# Mutating a nanobody against an Arthrobacter cupin

The target is a cupin domain-containing protein from Arthrobacter.

Target sequence: MTYQTMSFDSLRPASGAAVFHGSEHGAHASFFVNSRGAERHRHPYEEIFVLLDGEIDFIIDGESGHAASETVIVIPAHTWHEFTATSADGVKMVNIHPVAQMQTEWAR

Starting nanobody, numbered sequentially along the chain: QVQLVESGGGLVQAGGSLRLSCAASGFTLSSAYVYWYRQAPGKEREWVAAIWKDDRLIRYADSVKGRFTISRDNAKNTVYLQMNSLKPEDTAVYYCNVILFVGPTVADDYWGQGTQVTVSA

Co-folded model of the target and the binder:
Amino acid sequence: MTYQTMSFDSLRPASGAAVFHGSEHGAHASFFVNSRGAERHRHPYEEIFVLLDGEIDFIIDGESGHAASETVIVIPAHTWHEFTATSADGVKMVNIHPVAQMQTEWAR
Amino acid sequence: QVQLVESGGGLVQAGGSLRLSCAASGFTLSSAYVYWYRQAPGKEREWVAAIWKDDRLIRYADSVKGRFTISRDNAKNTVYLQMNSLKPEDTAVYYCNVILFVGPTVADDYWGQGTQVTVSA
């Protein structure tokens, strides 16, 4: 096969995150249908948030901020971050980890 | 059993004050991310104020900034919304929302039943 597809309807929206791999060795993409957020963590690589619907509050590298839908956030490697949805229905977003295997360091 | 109970709503004249409470049982609010929302008749539910665990973030909607104060009393397992200088446009049902992570990206999402605030002109 020269390509893969996975529709958003085939994901597990009620259980939070669903994962779509762009390639076995290329990138890890996580799709969140109605995320409420993530606790403080960091990665040894850059992470990209793509907000599709809803809004978030965040703390990235100790700096607080807010982002609306249709926003891309680039989080540098080794950067502590956390976020929660400020929209009542959660946030629809895609998180891109440009690695085949995710590596996560949780605070504490 | 997890419960959230809002209280402190009522009828008040414009310029008056009310303090809303959101009391939790069955879990500890000090570990939670707490949001206040409100919904006026015929309008969408809107965010009002936030307080994150350990007070790491406290934020207010522009429409209430300087008039409302969110706080937490961990000994009473309760979050408060002190509402001063109330205006008729603050009339709404006020909801407490609690986000409690049970895994690093997995959260329980709790809502109270709401408390009515009515501000007369």

All structures and changes in binding described here were computed, and none was measured.

1. Arg59Asn/Asn97Arg/Ile99Ala was predicted to weaken binding relative to the starting design, which remained the parent. In CDR2, Arg59 had formed a salt bridge with the target's Asp57 and a hydrogen bond to its His66, whereas asparagine only hydrogen-bonded to Asp57. In CDR3, alanine gave up Ile99's packing against the target's Arg36 and Thr84. Arg97 reached the backbone of the target's Ala85 but replaced a hydrogen bond to Arg36 with a nearby like charge. Any of these changes could have contributed.

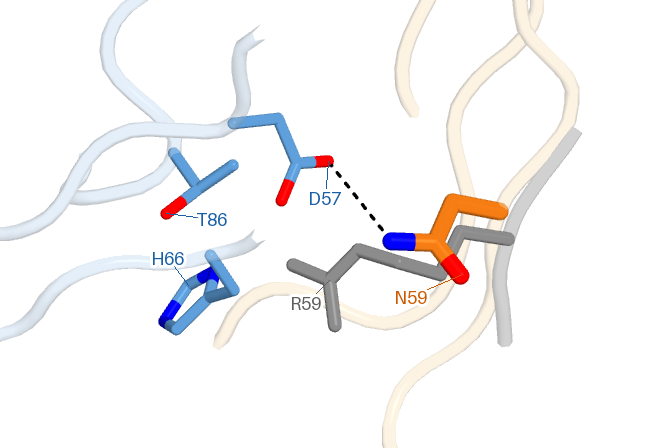
Arg59Asn near the target's Asp57, His66 and Thr86, with the old side chain in gray, the new one in orange and target residues in blue. Each close-up shows one of several predicted models, with close polar atoms joined by dashes; only those that persist from model to model count as bonds in the text.

2. With Arg59Lys, predicted affinity fell. Lysine preserved the salt bridge to the target's Asp57 but lost arginine's hydrogen bond and packing with His66. The binder's neighboring Leu57 also came away from the target's Ile59. Keeping the positive charge was apparently not enough to stand in for arginine.

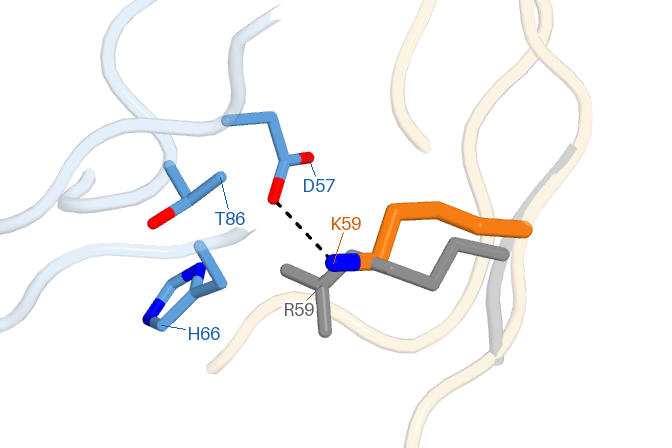
Arg59Lys beside the target's Asp57, His66 and Thr86.

3. Tyr33Arg/Arg59Tyr/Asp109Trp was predicted to weaken binding sharply. The variant could not be placed reliably on the target, so its new contacts are unknown. It removed a polar interaction from each CDR: Tyr33's hydrogen bond to the target's Glu82, Arg59's salt bridge with Asp57, and Asp109's salt bridge with Arg36. Their separate costs could not be told apart.

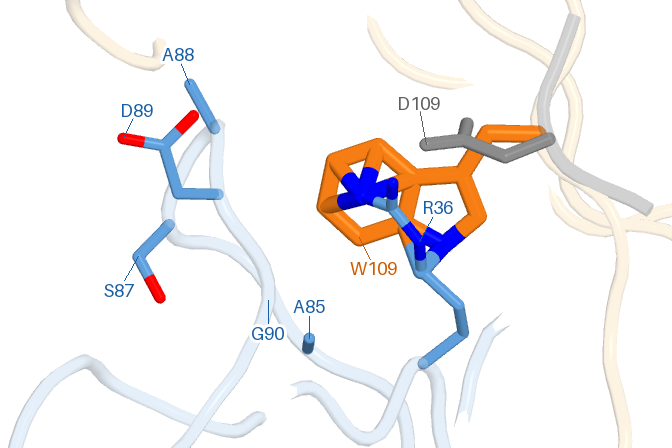
Asp109Trp near the target's Arg36, Ser87 and Ala88.

4. Phe101Ser, in CDR3, brought a large fall in predicted affinity and left the binding position uncertain. The parent's phenylalanine lay against the target's Gly37, Ala38 and Glu39 loop and reached Thr84 on a strand. A small, polar serine probably could not replace the broad surface of that ring.

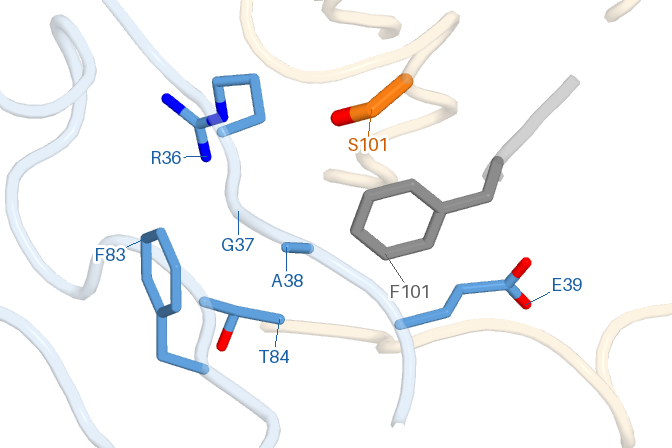
Phe101Ser laid onto the parent's pose, with the target's Arg36 to Glu39, Phe83 and Thr84.

5. Tyr35Thr left predicted binding about the same, and the parent was retained. This CDR1 tyrosine had hydrogen-bonded to the target's Asp57 and Thr84 and rested on Thr86, while threonine made no lasting contact. The binder's Tyr33 switched its hydrogen bond from Glu82 to Asp57, which may have compensated. Well connected as it looked, Tyr35 seemed dispensable.

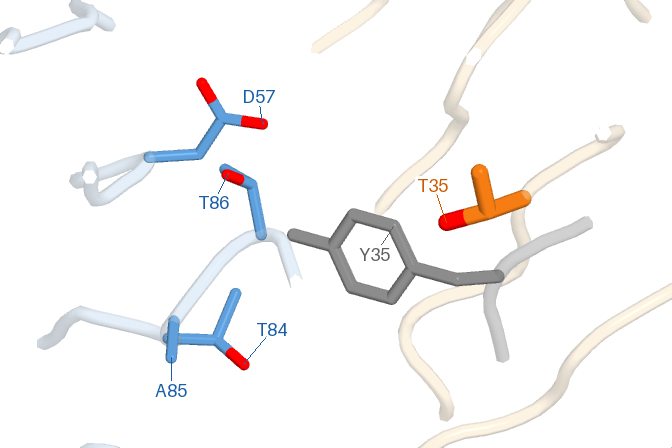
Tyr35Thr opposite the target's Asp57, Thr84 and Thr86.

6. Predicted affinity dropped steeply with Trp52Arg. The CDR2 tryptophan had spanned two target strands, covering Asp57 to Ile59 and Glu82 to Thr84, and had hydrogen-bonded to Thr84. Arginine touched Ile59 and made a salt bridge with Glu82 but left the rest uncovered. Despite its acidic residues, this patch appears to suit a wide, flat ring better than a flexible, charged chain.

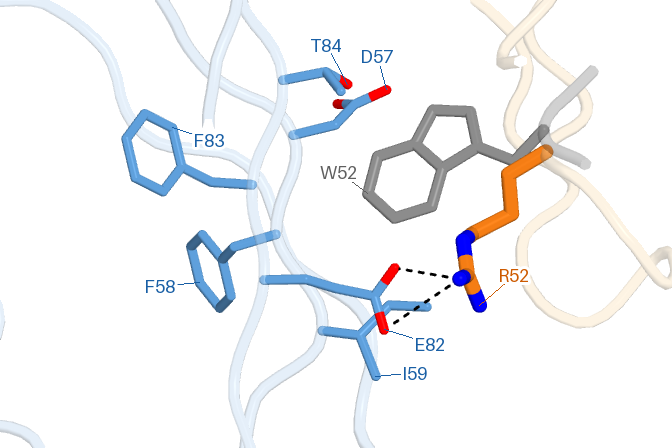
Trp52Arg over the target's Asp57 to Ile59 and Glu82 to Thr84.

7. Arg59Asn alone made little difference to predicted affinity and was not adopted. Asparagine hydrogen-bonded to the target's Asp57, and the binder's framework Trp47 took up contact with His66. The salt bridge therefore looked replaceable, although the contacts do not fully explain why asparagine fared better than lysine. The result also suggests that variant 1 suffered from Asn97Arg, Ile99Ala or the combination of mutations.

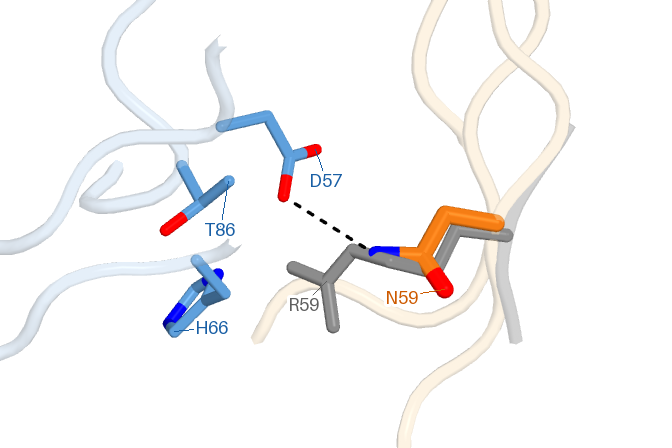
Arg59Asn with the target's Asp57, His66 and Thr86.

8. Phe101Tyr was predicted to weaken binding. Tyrosine stayed against the target's Gly37 to Glu39 and added hydrogen bonds to the backbone of Arg36 and Ala38, but no longer touched Thr84. That target threonine also lost its packing with the binder's Tyr33 and its hydrogen bonds with Tyr35 and Trp52. Accommodating the extra hydroxyl may have unsettled the middle of the interface.

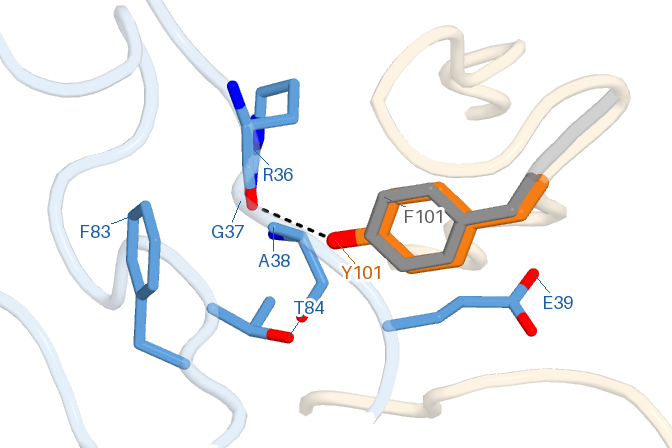
Phe101Tyr beside the target's Arg36 to Glu39 and Thr84.

9. For Lys53Arg/Ile99Tyr/Phe101Trp, predicted affinity fell a long way, and no dependable arrangement of the complex emerged. In the parent, Lys53 of CDR2 paired with the target's Glu39, while Ile99 and Phe101 fitted between them against Thr84 and the Arg36 loop. Enlarging both CDR3 side chains could have crowded this area, though no mutation was isolated.

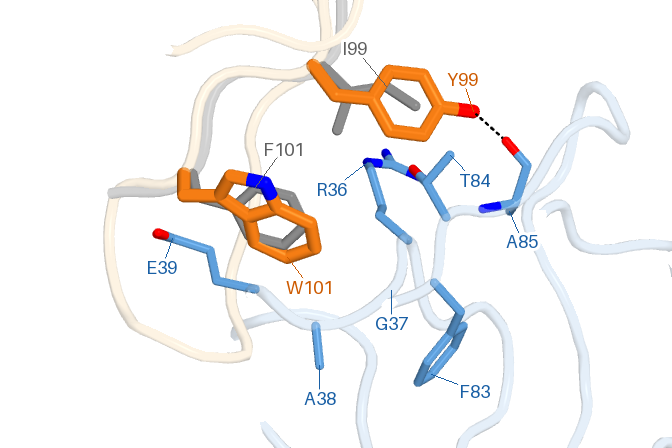
Ile99Tyr and Phe101Trp near the target's Arg36 to Glu39 and Phe83 to Ala85.

10. Arg59Phe/Phe101Tyr/Ala107Ile was expected to weaken binding greatly. Its placement was too uncertain to interpret. It removed Arg59's polar contacts, repeated the tyrosine of variant 8 and enlarged a CDR3 alanine that had only grazed the target's Arg36. The decline exceeded that of Phe101Tyr alone, suggesting a further cost from one or both of the other mutations.

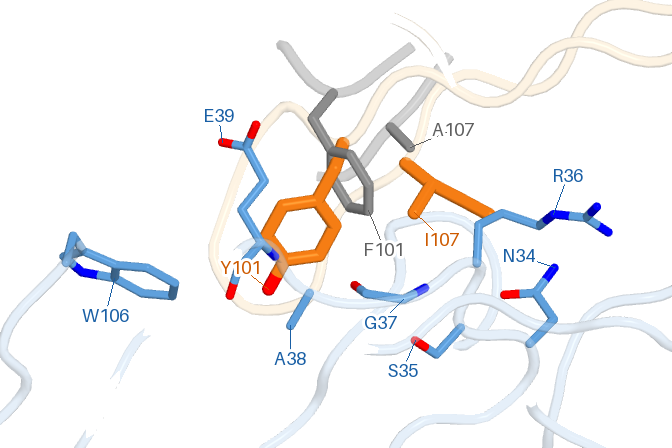
Phe101Tyr and Ala107Ile laid onto the parent's pose, near the target's Asn34 to Glu39 and Trp106.

11. A large loss of predicted affinity followed Tyr33Asp, and the model gave no trustworthy binding position. Tyr33, in CDR1, had leaned on the target's Thr84 and hydrogen-bonded to Glu82. Aspartate removed the ring and brought a negative charge toward an already acidic surface, and both changes may have hurt.

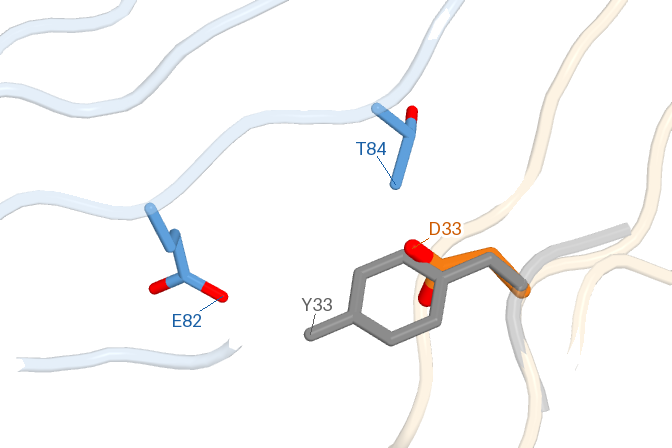
Tyr33Asp laid onto the parent's pose, facing the target's Glu82 and Thr84.

12. Arg56Asn/Ile99Val/Phe101Gly was predicted to weaken binding severely, with no clear way for the variant to sit on the target. It took away the CDR2 arginine that paired with the target's Glu82, shortened Ile99 and deleted the Phe101 ring. Given the serine result in variant 4, losing the ring might have been enough, so little could be learned about the other two positions.

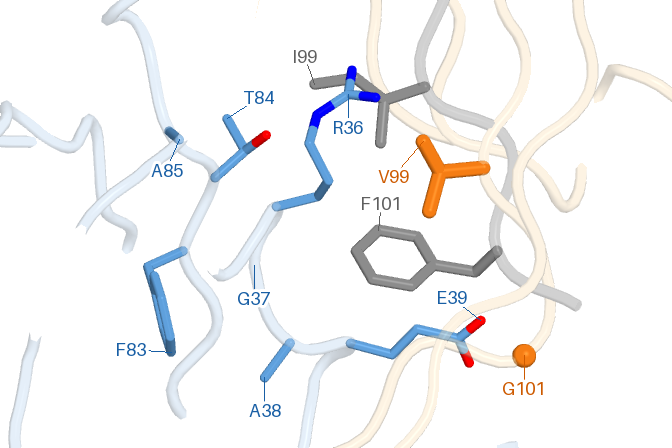
Ile99Val and Phe101Gly beside the target's Arg36 to Glu39 and Thr84.

13. Arg59Phe lowered predicted affinity. The ring lay against the target's Asp57 and Ser64 but could offer the aspartate neither a charge nor a hydrogen bond. The binder's Trp47 reached His66, as it had with asparagine, while its Arg56 came close to the target's like-charged Arg40. Nonpolar contact seemed a poor exchange here, although the lysine variant showed that polarity alone was no guarantee.

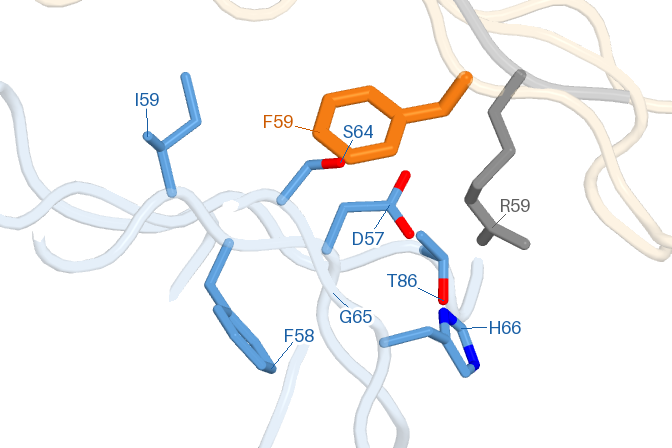
Arg59Phe near the target's Asp57, Ser64 and His66.

14. Predicted binding was much weaker with Arg56Leu/Arg59Ser/Phe101His, and the complex could not be modelled with confidence. The mutations removed the binder's salt bridges to the target's Glu82 and Asp57 and put a smaller, more polar ring against the Gly37 loop. The decline fitted the earlier sensitivity of position 101 but could not be assigned to it alone.

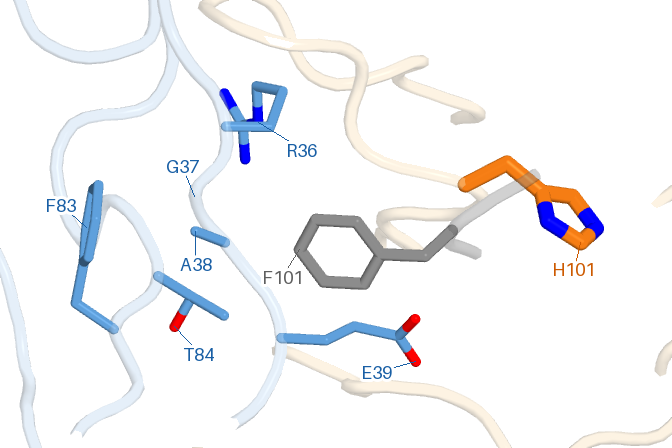
Phe101His laid onto the parent's pose, with the target's Arg36 to Glu39 and Thr84.

15. Tyr35His was predicted to strengthen binding, and this variant became the parent. Histidine kept the hydrogen bond to the target's Thr84 while giving up tyrosine's contacts with Asp57 and Thr86. The binder's Phe101 also lost touch with Thr84. A compact ring may reach Thr84 more comfortably than tyrosine, where threonine made no contact, but the contacts alone do not explain the gain.

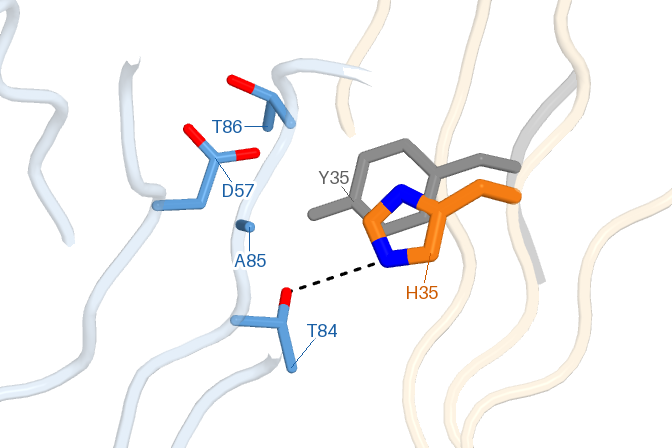
Tyr35His opposite the target's Asp57, Thr84 and Thr86.

16. With Ser31Arg/Lys53Arg/Asp108Tyr, predicted affinity rose, and all three mutations were carried into the new parent. Ser31 in CDR1 had made no stable contact, whereas Arg31 formed a salt bridge with the target's Glu39 and hydrogen-bonded to the backbone of its Arg108. Arg53 kept lysine's bridge to Glu39 and reached the same backbone. The binder's position 108, in CDR3, had no steady partner before or after. Nearby, its Tyr33 gained packing with Glu39, and its Pro104 with the target's His41 and Thr104. Arginine can donate hydrogen bonds in several directions, which makes the pair a plausible source of the gain, though none of the mutations was tested alone.

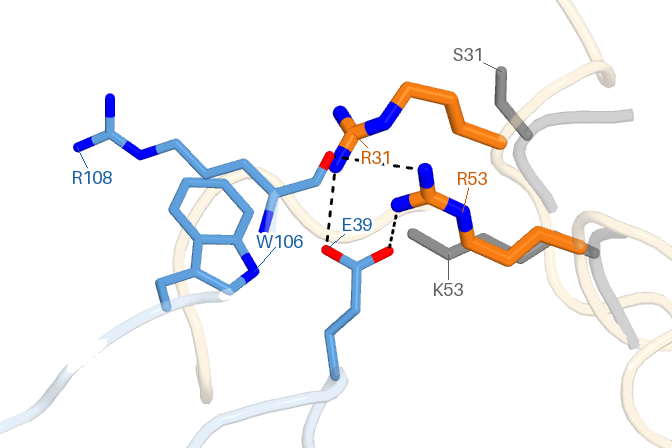
Ser31Arg and Lys53Arg near the target's Glu39, Trp106 and Arg108.

17. Tyr33Asp/Arg53Lys/Asp109Leu was predicted to bind far more weakly than this parent. Asp33 hydrogen-bonded to the target's Thr84 but lost tyrosine's packing and its bond to Glu82. Lys53 still paired with Glu39, yet neither it nor Arg31 held the target's Arg108 backbone. Leu109 touched the target's Arg36 without aspartate's salt bridge. Tyr33Asp had been costly by itself in variant 11 and probably contributed again.

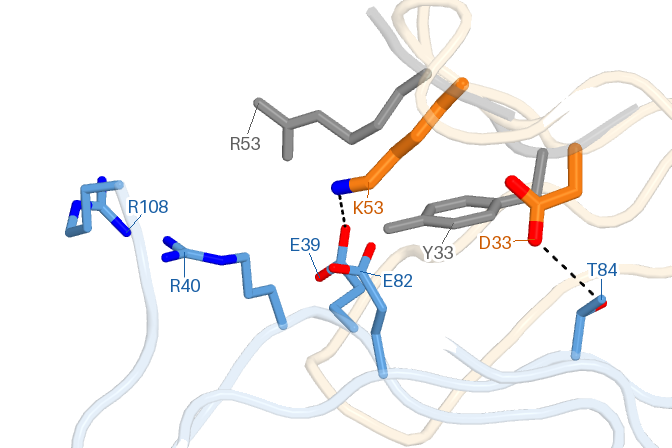
Tyr33Asp and Arg53Lys near the target's Glu39, Glu82, Thr84 and Arg108.

18. Predicted affinity fell with Tyr33His/His35Tyr/Arg53Lys, so the parent stood. His33 packed against and hydrogen-bonded to the target's Thr84 but did not reach Glu39 or Glu82. Tyr35 regained Asp57 and Thr86 and touched Thr84 without histidine's hydrogen bond. Lys53 kept the Glu39 salt bridge, while the binder again lost its hold on the target's Arg108 backbone. Two of these mutations undid parts of earlier gains, so the decline could not be pinned on His33.

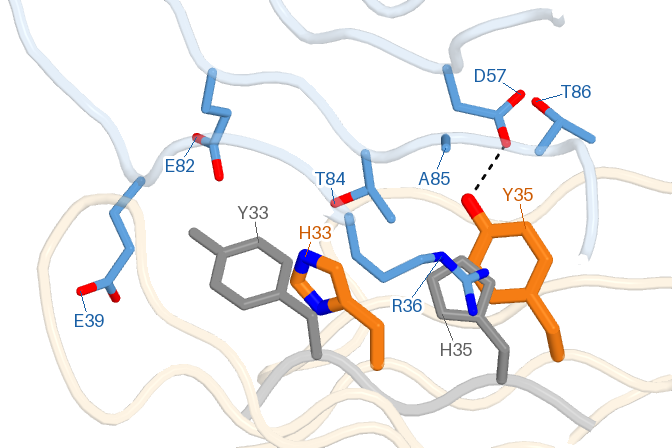
Tyr33His and His35Tyr facing the target's Glu39, Asp57, Glu82, Thr84 and Thr86.

The best design overall was variant 16, carrying Ser31Arg/Tyr35His/Lys53Arg/Asp108Tyr. Its interface was modelled with confidence, and it was predicted to bind much more strongly than the starting nanobody.

Final sequence: QVQLVESGGGLVQAGGSLRLSCAASGFTLSRAYVHWYRQAPGKEREWVAAIWRDDRLIRYADSVKGRFTISRDNAKNTVYLQMNSLKPEDTAVYYCNVILFVGPTVAYDYWGQGTQVTVSA

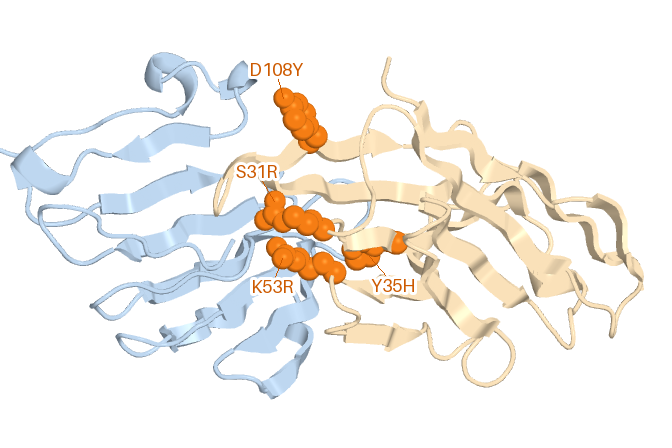
The whole final complex, with the target in pale blue, the binder in pale orange and the side chains that differ from the start as orange spheres.

Against this target, the predictions favor an aromatic core on the binder: Trp52 across the strands bearing the target's Ile59 and Thr84, Tyr33 against Glu82 and Thr84, and Phe101 on the Gly37 to Glu39 loop. Each had a single mutation that sharply lowered predicted affinity. At binder position 35, they prefer histidine, hydrogen-bonded to Thr84, over tyrosine or threonine.

Around that core, the favored design matches the target's charges. The binder's Arg31 and Arg53 meet Glu39 and the Arg108 backbone, Arg56 meets Glu82, and Asp109 meets Arg36, which also touches the binder's Asn97 and Ile99. These positions were only changed in combinations, so their individual worth is less certain. At binder position 59, facing the target's Asp57, arginine or asparagine is preferred to lysine or phenylalanine.

The predictions argue against an acid at binder position 33, trading Trp52 for a charge, or replacing Phe101, even with tyrosine. An added hydrogen bond or salt bridge did not make up for disturbing this core.